Antibody Fv variants against a Bacteroidota copper chaperone

Target, a copper chaperone from Bacteroidota: MDALPQKTVLIFKTNIKHHDDVSVVTPLLNQTHGIHQWNVATDDVDKVLRIETFQLQADEIINLINSAGYHCEEFLY

Starting Fv, numbered sequentially along each chain: VH: DVKLVESGGGLVKLGGSLKLSCAASGFAFGQIPMSWVRQTPEKRLELVAVIDPVGYEAYYPDTVKGRFTISRDNAQNTLYLQMSSLKSEDTALYYCARVLISISTGRYYWGQGTTLTVSS VL: DVVMTQTPLSLPVSLGDQASISCRSSQSLVNSKGNNYLHWYLQKPGQSPKLLIYKASNRASGVPDRFSGSGSGTDFTLKISRVEAEDLGVYFCSQTLQKPQTFGGGTKLEIK

Modelled complex:
């Protein structure tokens, strides 16, 4: 069995703008099984959330971020 | 402010090779998928490569698959396009692009382009 | 790949005219949620293309309301109600439903 699962990168537009916003989402993202790495670029024009995962789908991330009270929309590329 | 600066274009013979570079600044380059889009002398636009933010996967249309390789160096905020087995139809202005379509800003960022001319 | 066909290739107008540009795709651009992933760009002379209309009918930020997009599925139209000098250039449609992103052949809007 030579093929490794491909790590995928999910990209989202958000309104996570301030350090307080990041503090709200940080524990939610850190506790989510299947997220290998994440980052929010709050100084980016789109406040981009990047999720590296082997198995999670975009809808799971969108639901998580929406449940915390923030906008989250998948970028297509 | 977002800035994308392409370089490395020039005149190359049929079957030759050339590597393009793109210096990026003003945005979170390592978080963003990037692409190369070319515009032919007839003004047609064609995406020729796209790469995910960390460089795990790249996608190419059939017209260039196997001849072009996109890569990125996130430490230096630089995108690359290695081109080989060049054909006359590869003559174009090559743009480096931040390919995210954002509905809230309506912005889509391109550089000014670098020209490749393939001569017979 | 999804083939995008634009007509006309050249559209000569007088300032103040209405202009209409057609884009047709070889496959439906509607996703399962009913969104059309068809976008319009304007490339003014000496500039890179800039987004004008996204998802068939939504104006990008700062785009005047004289621009409107319509259509669904495979047939789309961009209309300019009264052409101004700043509207001259080449218009492209593009789709992002299926990889890779593909573009129409362009329509040059120019003065008669």
């Amino acid at each position: 069995m030579d093929a490794l699962p491909q790590k995928t990168v999910l990209i989202f537009k958000t309104n996570i703008k301030h350090h307080d916003d990041v503090s709200v989402v940080t524990p939610l993202l850190n506790q989510t099984h299947g997220i290998h790495q994440w980052n929010v670029a709050t100084d980016d024009v789109d406040k981009v959330l990047r999720i590296e995962t082997f198995q999670l789908q975009a809808d799971e991330i969108i639901n998580l971020i929406n449940s915390a009270g923030y906008h989250c929309e998948e970028f297509l590329y | 402010d977002v800035k994308l600066v392409e370089s490395g274009g020039g005149l190359v013979k049929l079957g030759g090779s050339l590597k393009l570079s793109c210096a990026a600044s003003g945005f979170a380059f390592g978080q963003i998928p990037m692409s190369w889009v070319r515009q032919t002398p007839e003004k047609r636009l064609e995406l020729v490569a796209v790469i995910d933010p960390v460089g795990y996967e790249a996608y190419y249309p059939d017209t260039v698959k196997g001849r072009f390789t996109i890569s990125r160096d996130n430490a230096q905020n630089t995108l690359y396009l290695q081109m080989s087995s060049l054909k006359s139809e590869d003559t174009a202005l090559y743009y480096c692009a931040r390919v995210l379509i954002s509905i809230s800003t309506g912005r889509y960022y391109w550089g000014q382009g670098t020209t490749l001319t393939v001569s017979s | 790949d999804v083939v995008m066909t634009q007509t006309p290739l050249s559209l000569p107008v007088s300032l103040g005219d209405q202009a209409s540009i057609s884009c047709r795709s070889s496959q439906s651009l509607v996703n399962s949620k009913g969104n059309n992933y068809l976008h319009w760009y304007l490339q003014k002379p000496g500039q890179s293309p800039k987004l004008l209309i996204y998802k068939a009918s939504n104006r990008a930020s700062g785009v005047p309301d004289r621009f409107s997009g319509s259509g669904s599925g495979t047939d789309f139209t961009l209309k300019i109600s009264r052409v101004e000098a700043e509207d001259l250039g080449v218009y492209f449609c593009s789709q992002t439903l299926q990889k890779p992103q593909t573009f129409g052949g362009g329509t040059k809007l120019e003065i008669k």

All structures and outcomes were computed, and none was measured experimentally.

Candidate 1 was heavy P33A+D52N+Y109S. Pro33 had packed against target Ile11 and Tyr77, Asp52 against Tyr77, and Tyr109 had grazed Val45. Predicted binding was far weaker than that of the incumbent, the starting design. No reliable pose emerged, so the contacts could not explain the loss.

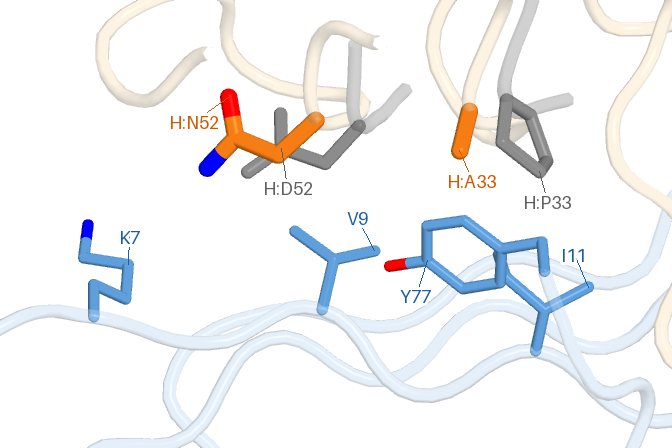
Heavy P33A+D52N on the earlier pose near target Val9, Ile11 and Tyr77, with old side chains gray, new ones orange and target residues blue. These views use one predicted model apiece and draw its polar contacts as dashes; only those that persist from model to model count as bonds in the text.

Candidate 2 was heavy S102A, in CDR-H3. The serine had hydrogen-bonded to target Asp46 and rested against Phe75. The change was about neutral for predicted affinity. Alanine packed against target Lys13 and Phe75, perhaps offsetting the lost hydroxyl.

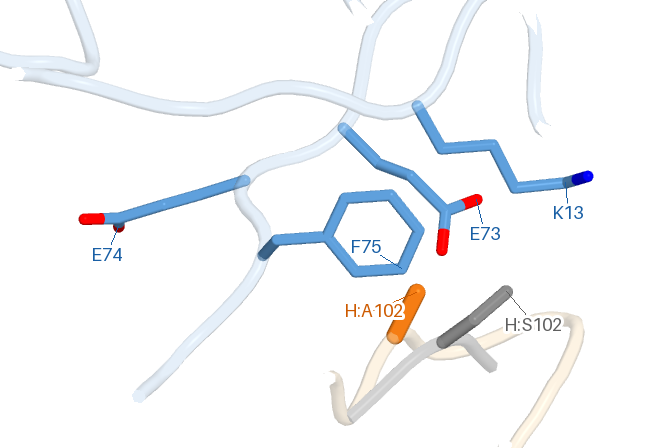
Heavy S102A near target Lys13 and Phe75, with the old binder overlaid on the new pose.

Candidate 3 was heavy F27T+V99I. Phe27 had only brushed target Asp44, and Val99 target Leu76 and Tyr77. The modelled variant engaged the target about as strongly as the incumbent did. Thr27 hydrogen-bonded to target Asp43 and Ile99 packed against Tyr77, but heavy Ile32 left target Val48, so gains and losses may have cancelled.

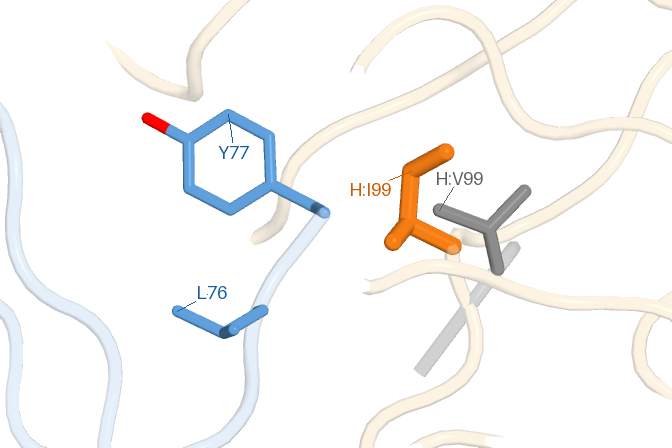
Heavy V99I beside target Leu76 and Tyr77.

Candidate 4 was heavy Y56W+Y109F. Tyr56, in CDR-H2, had hydrogen-bonded to target Lys7 and Glu52 and lain against Lys7 and Val9; Tyr109 had skimmed Val45. Predicted binding stayed roughly level. Trp56 packed against target Lys7, Val9 and Glu52, while Phe109 made no lasting contact. The broader ring may have compensated for the missing hydrogen bonds.

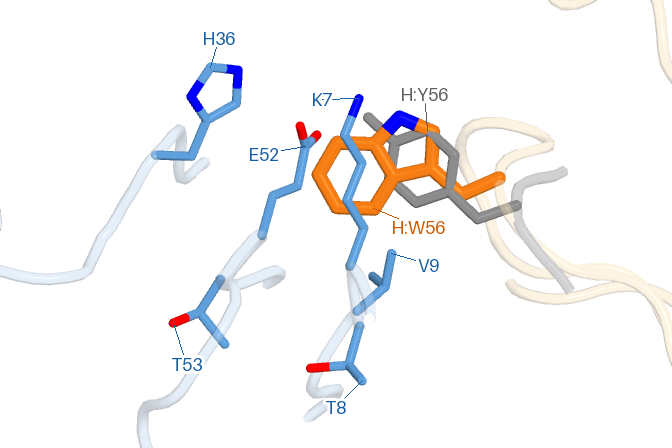
Heavy Y56W among target Lys7, Val9 and Glu52.

Candidate 5 was heavy Q31F+E57Q. Gln31, in CDR-H1, had packed against target Asn39, Ala41 and Arg50 and hydrogen-bonded to Arg50; Glu57 had just reached Gln6. The pair was predicted to improve binding greatly and became the incumbent. Phe31 kept that packing and added target Val40 and Val48, while Gln57 met target Gln6 and hydrogen-bonded to the Lys7 backbone. Heavy Gly30 gained a backbone hydrogen bond to target Arg50. The ring plausibly covered this partly nonpolar strand surface better, though either change could have contributed.

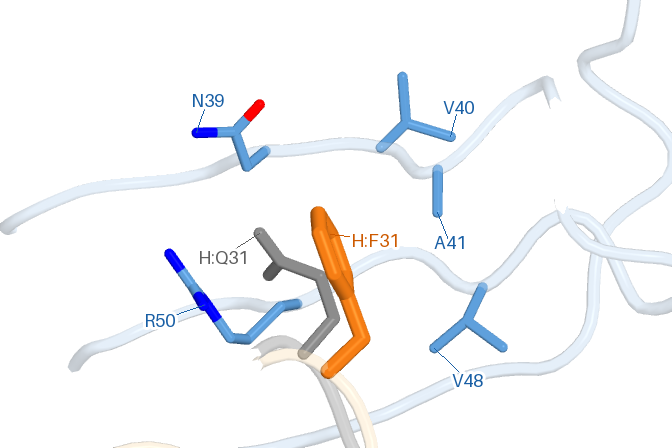
Heavy Q31F against target Asn39, Val40, Ala41, Val48 and Arg50.

Candidate 6 was heavy S104E. In the incumbent, this CDR-H3 serine had hydrogen-bonded to target Asp46. Under the change, the computed interface was neither clearly stronger nor weaker. Glutamate formed a salt bridge with target Lys13 and packed against Val45, apparently an even trade.

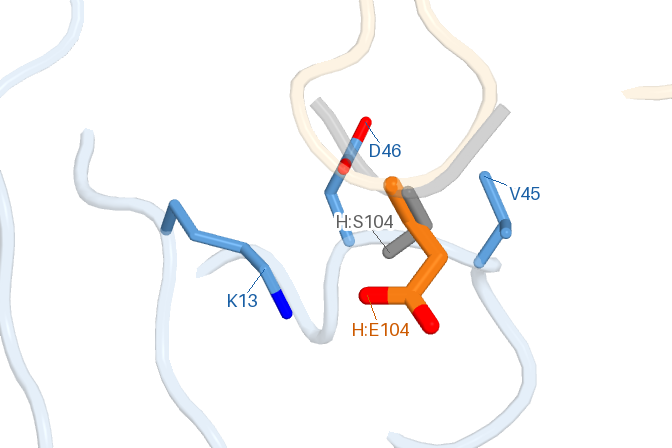
Heavy S104E near target Lys13, Val45 and Asp46.

Candidate 7 was heavy D52P+Y56S+L100G. Asp52 had contacted target Val9 and Tyr77, Tyr56 target Lys7, Val9 and Glu52, and Leu100 target Ile11 and Phe75. Binding was predicted to be weaker than the incumbent's. The pose shifted, Pro52 and Ser56 held no steady contacts, and Gly100 only grazed the target. Removing so much packing at once was the likely cause.

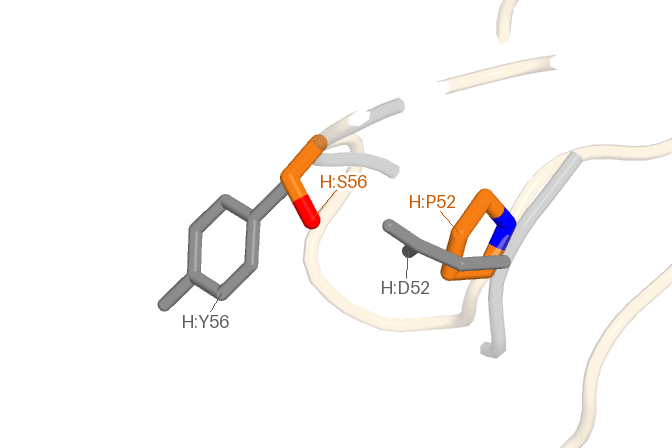
Heavy Y56S+D52P, with the old binder overlaid on the new pose and no target residue near enough to draw.

Candidate 8 was heavy G30K+S102R + light K99G. The heavy Gly30 backbone had hydrogen-bonded to target Arg50, heavy Ser102 to Asp46, and light Lys99 had packed against Tyr77. The changes sharply reduced predicted affinity. Lys30 kept the backbone bond and Arg102 gained a salt bridge with target Asp46, but Gly99 scarcely reached Tyr77. Lost packing there, or a positive charge near target Arg50, may have outweighed the new bridge.

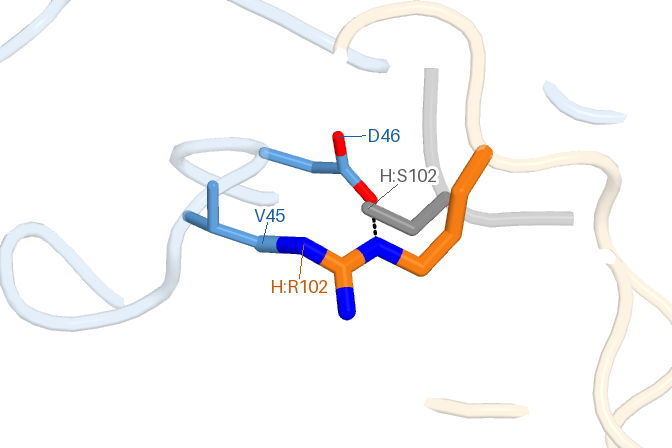
Heavy S102R beside target Val45 and Asp46.

Candidate 9 was heavy F31L + light L97Y. Phe31 had covered target Asn39, Val40, Ala41, Val48 and Arg50, while Leu97 had brushed Leu76. The modelled variant engaged the target much less strongly than the incumbent did. Tyr97 packed against target Leu76, but Leu31 missed Val48, which heavy Ile32 took up, and heavy Pro33 left target Ile11. Leucine may have been a poor replacement for the flat ring, although it was not tested alone.

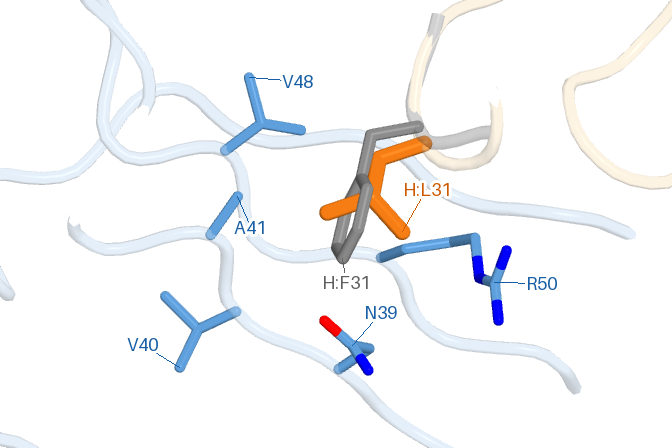
Heavy F31L against target Asn39, Val40, Ala41, Val48 and Arg50.

Candidate 10 was heavy F31L+L100T + light Y37K. Phe31 had occupied the same patch, Leu100 had packed against target Ile11 and Phe75, and light Tyr37 against Leu76. Predicted binding fell steeply. Leu31 missed target Val40 and Val48, Thr100 retained only Phe75, and Lys37 exchanged Leu76 packing for a salt bridge with Glu74. The bridge seemingly could not repay the lost nonpolar contact.

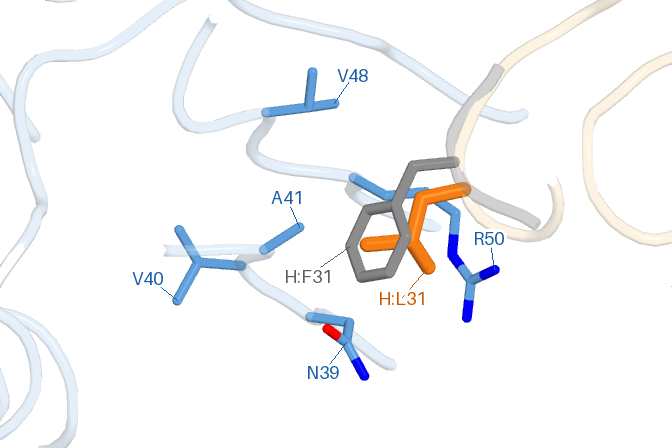
Heavy F31L in this candidate, near target Val40, Val48 and Arg50.

Candidate 11 was heavy S102T+S104E + light Y37W. Both serines had hydrogen-bonded to target Asp46, and Tyr37 had rested against Leu76. The combination was predicted to make little difference to binding. Thr102 hardly touched target Asp46, Glu104 found no stable partner this time, and Trp37 kept the Leu76 packing. This suggested that the serine hydrogen bonds were dispensable.

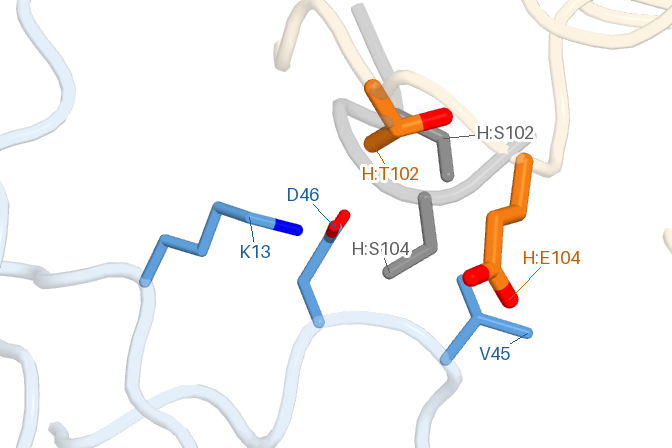
Heavy S104E+S102T near target Lys13, Val45 and Asp46.

Candidate 12 was heavy F31W alone, replacing the ring that had spanned target Asn39, Val40, Ala41, Val48 and Arg50. The computed interface became far weaker. Tryptophan hydrogen-bonded to the target Val48 backbone and kept the other packing, but lost Arg50. Together with the leucine variants, this suggested a site that suited the size and shape of phenylalanine.

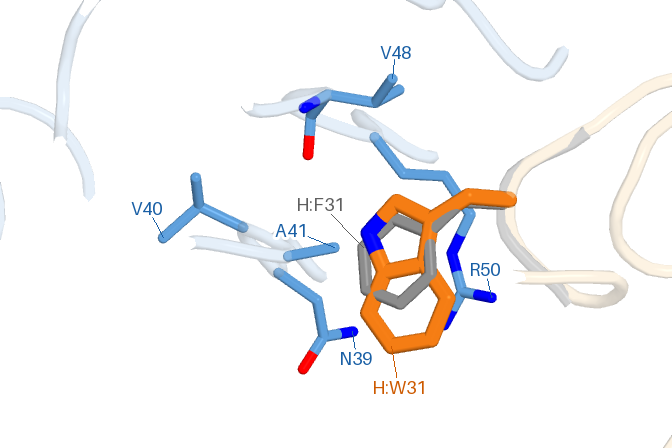
Heavy F31W against target Asn39, Val40, Ala41, Val48 and Arg50.

Candidate 13 was heavy V99G, in CDR-H3, where the valine had only skimmed target Tyr77. Predicted binding was stronger than the incumbent's, and the change was carried forward. Glycine was similarly distant from target Tyr77, and heavy Tyr56 lost its hydrogen bond to target Lys7. The contacts did not explain the gain; extra backbone freedom in the loop was one possibility.

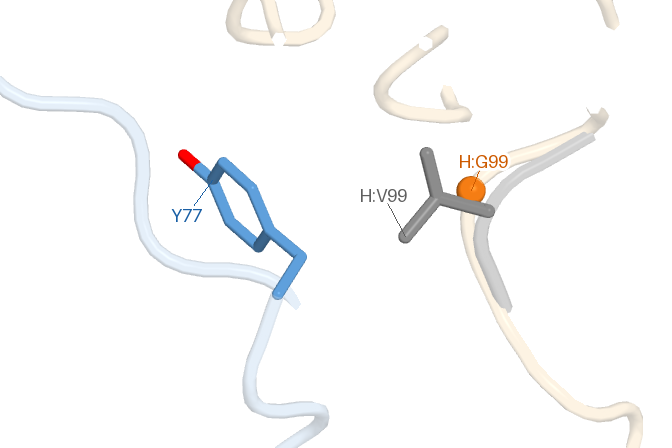
Heavy V99G near target Tyr77.

Candidate 14 was heavy G30D+L100V + light K99R. The Gly30 backbone had hydrogen-bonded to target Arg50, Leu100 had packed against Phe75, and light Lys99 had by now only grazed Tyr77. The changes enhanced predicted affinity, making this the incumbent. Asp30 added a salt bridge to target Arg50, Val100 kept Phe75, and Arg99 hydrogen-bonded to the Tyr77 backbone. Heavy Tyr56 also regained its bond to target Lys7. New polar contacts with packing preserved probably helped, though no change was isolated.

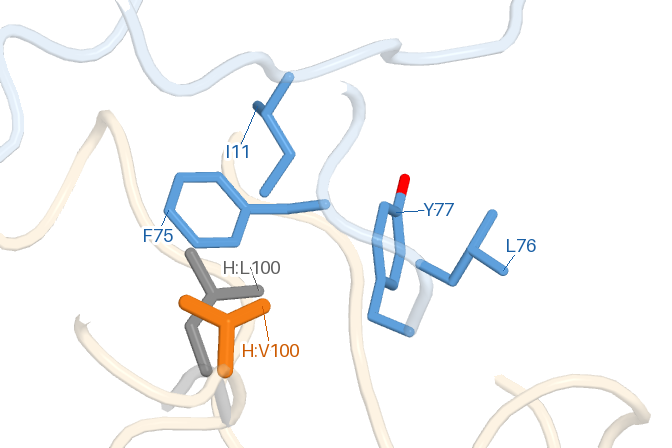
Heavy L100V near target Ile11, Phe75, Leu76 and Tyr77.

Candidate 15 was heavy V100I + light K33M. Val100 had packed against target Phe75, and Lys33, in CDR-L1, had formed a salt bridge with Asp59. The modelled variant engaged the target far less strongly than the incumbent did. Ile100 moved to target Leu76 and Tyr77, Met33 merely packed against Asp59, and heavy Asp30 lost its bridge to target Arg50. Losing both salt bridges may have caused the drop.

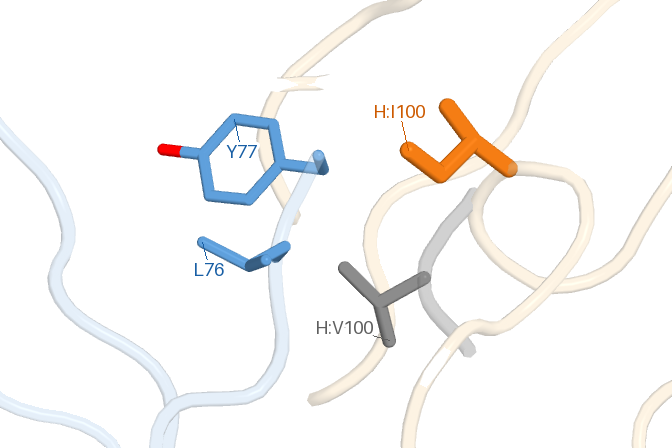
Heavy V100I beside target Leu76 and Tyr77, with the old binder overlaid on the new pose.

Candidate 14 was the best overall, with a confidently modelled interface and far stronger predicted binding than the start. It carried heavy G30D+Q31F+E57Q+V99G+L100V + light K99R.

Final sequence: VH: DVKLVESGGGLVKLGGSLKLSCAASGFAFDFIPMSWVRQTPEKRLELVAVIDPVGYQAYYPDTVKGRFTISRDNAQNTLYLQMSSLKSEDTALYYCARGVISISTGRYYWGQGTTLTVSS VL: DVVMTQTPLSLPVSLGDQASISCRSSQSLVNSKGNNYLHWYLQKPGQSPKLLIYKASNRASGVPDRFSGSGSGTDFTLKISRVEAEDLGVYFCSQTLQRPQTFGGGTKLEIK

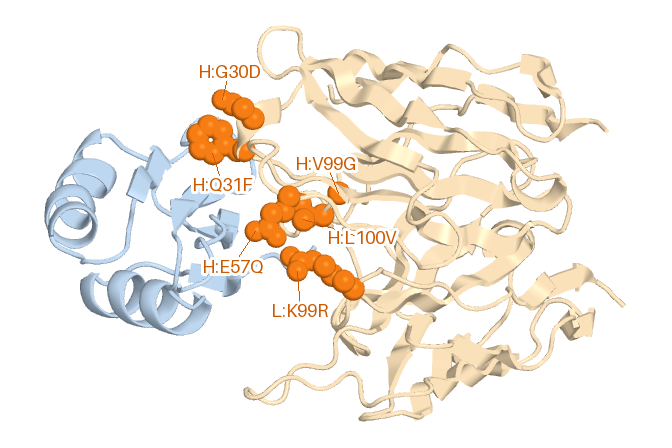
The final complex, with the target pale blue, the binder pale orange and side chains differing from the start as orange spheres.

The predictions favored phenylalanine at heavy 31, spanning target Val40, Val48 and Arg50, and glycine at heavy 99; single changes supported both. Evidence from combined changes favored an acid at heavy 30 facing target Arg50, an aromatic at heavy 56 over Val9, glutamine at heavy 57 by Lys7, and valine at heavy 100 against Phe75. It also favored keeping heavy Pro33 and Asp52 against target Tyr77. In the light chain, the preferred residues were lysine at 33 for target Asp59, an aromatic at 37 for Leu76, and arginine at 99 for the Tyr77 backbone. Heavy 102 and 104 tolerated some variation. The predictions argued against tryptophan at heavy 31 and, less directly, against leucine there, lysine at heavy 30, stripping side chains that packed on the target, and giving up that packing for a salt bridge.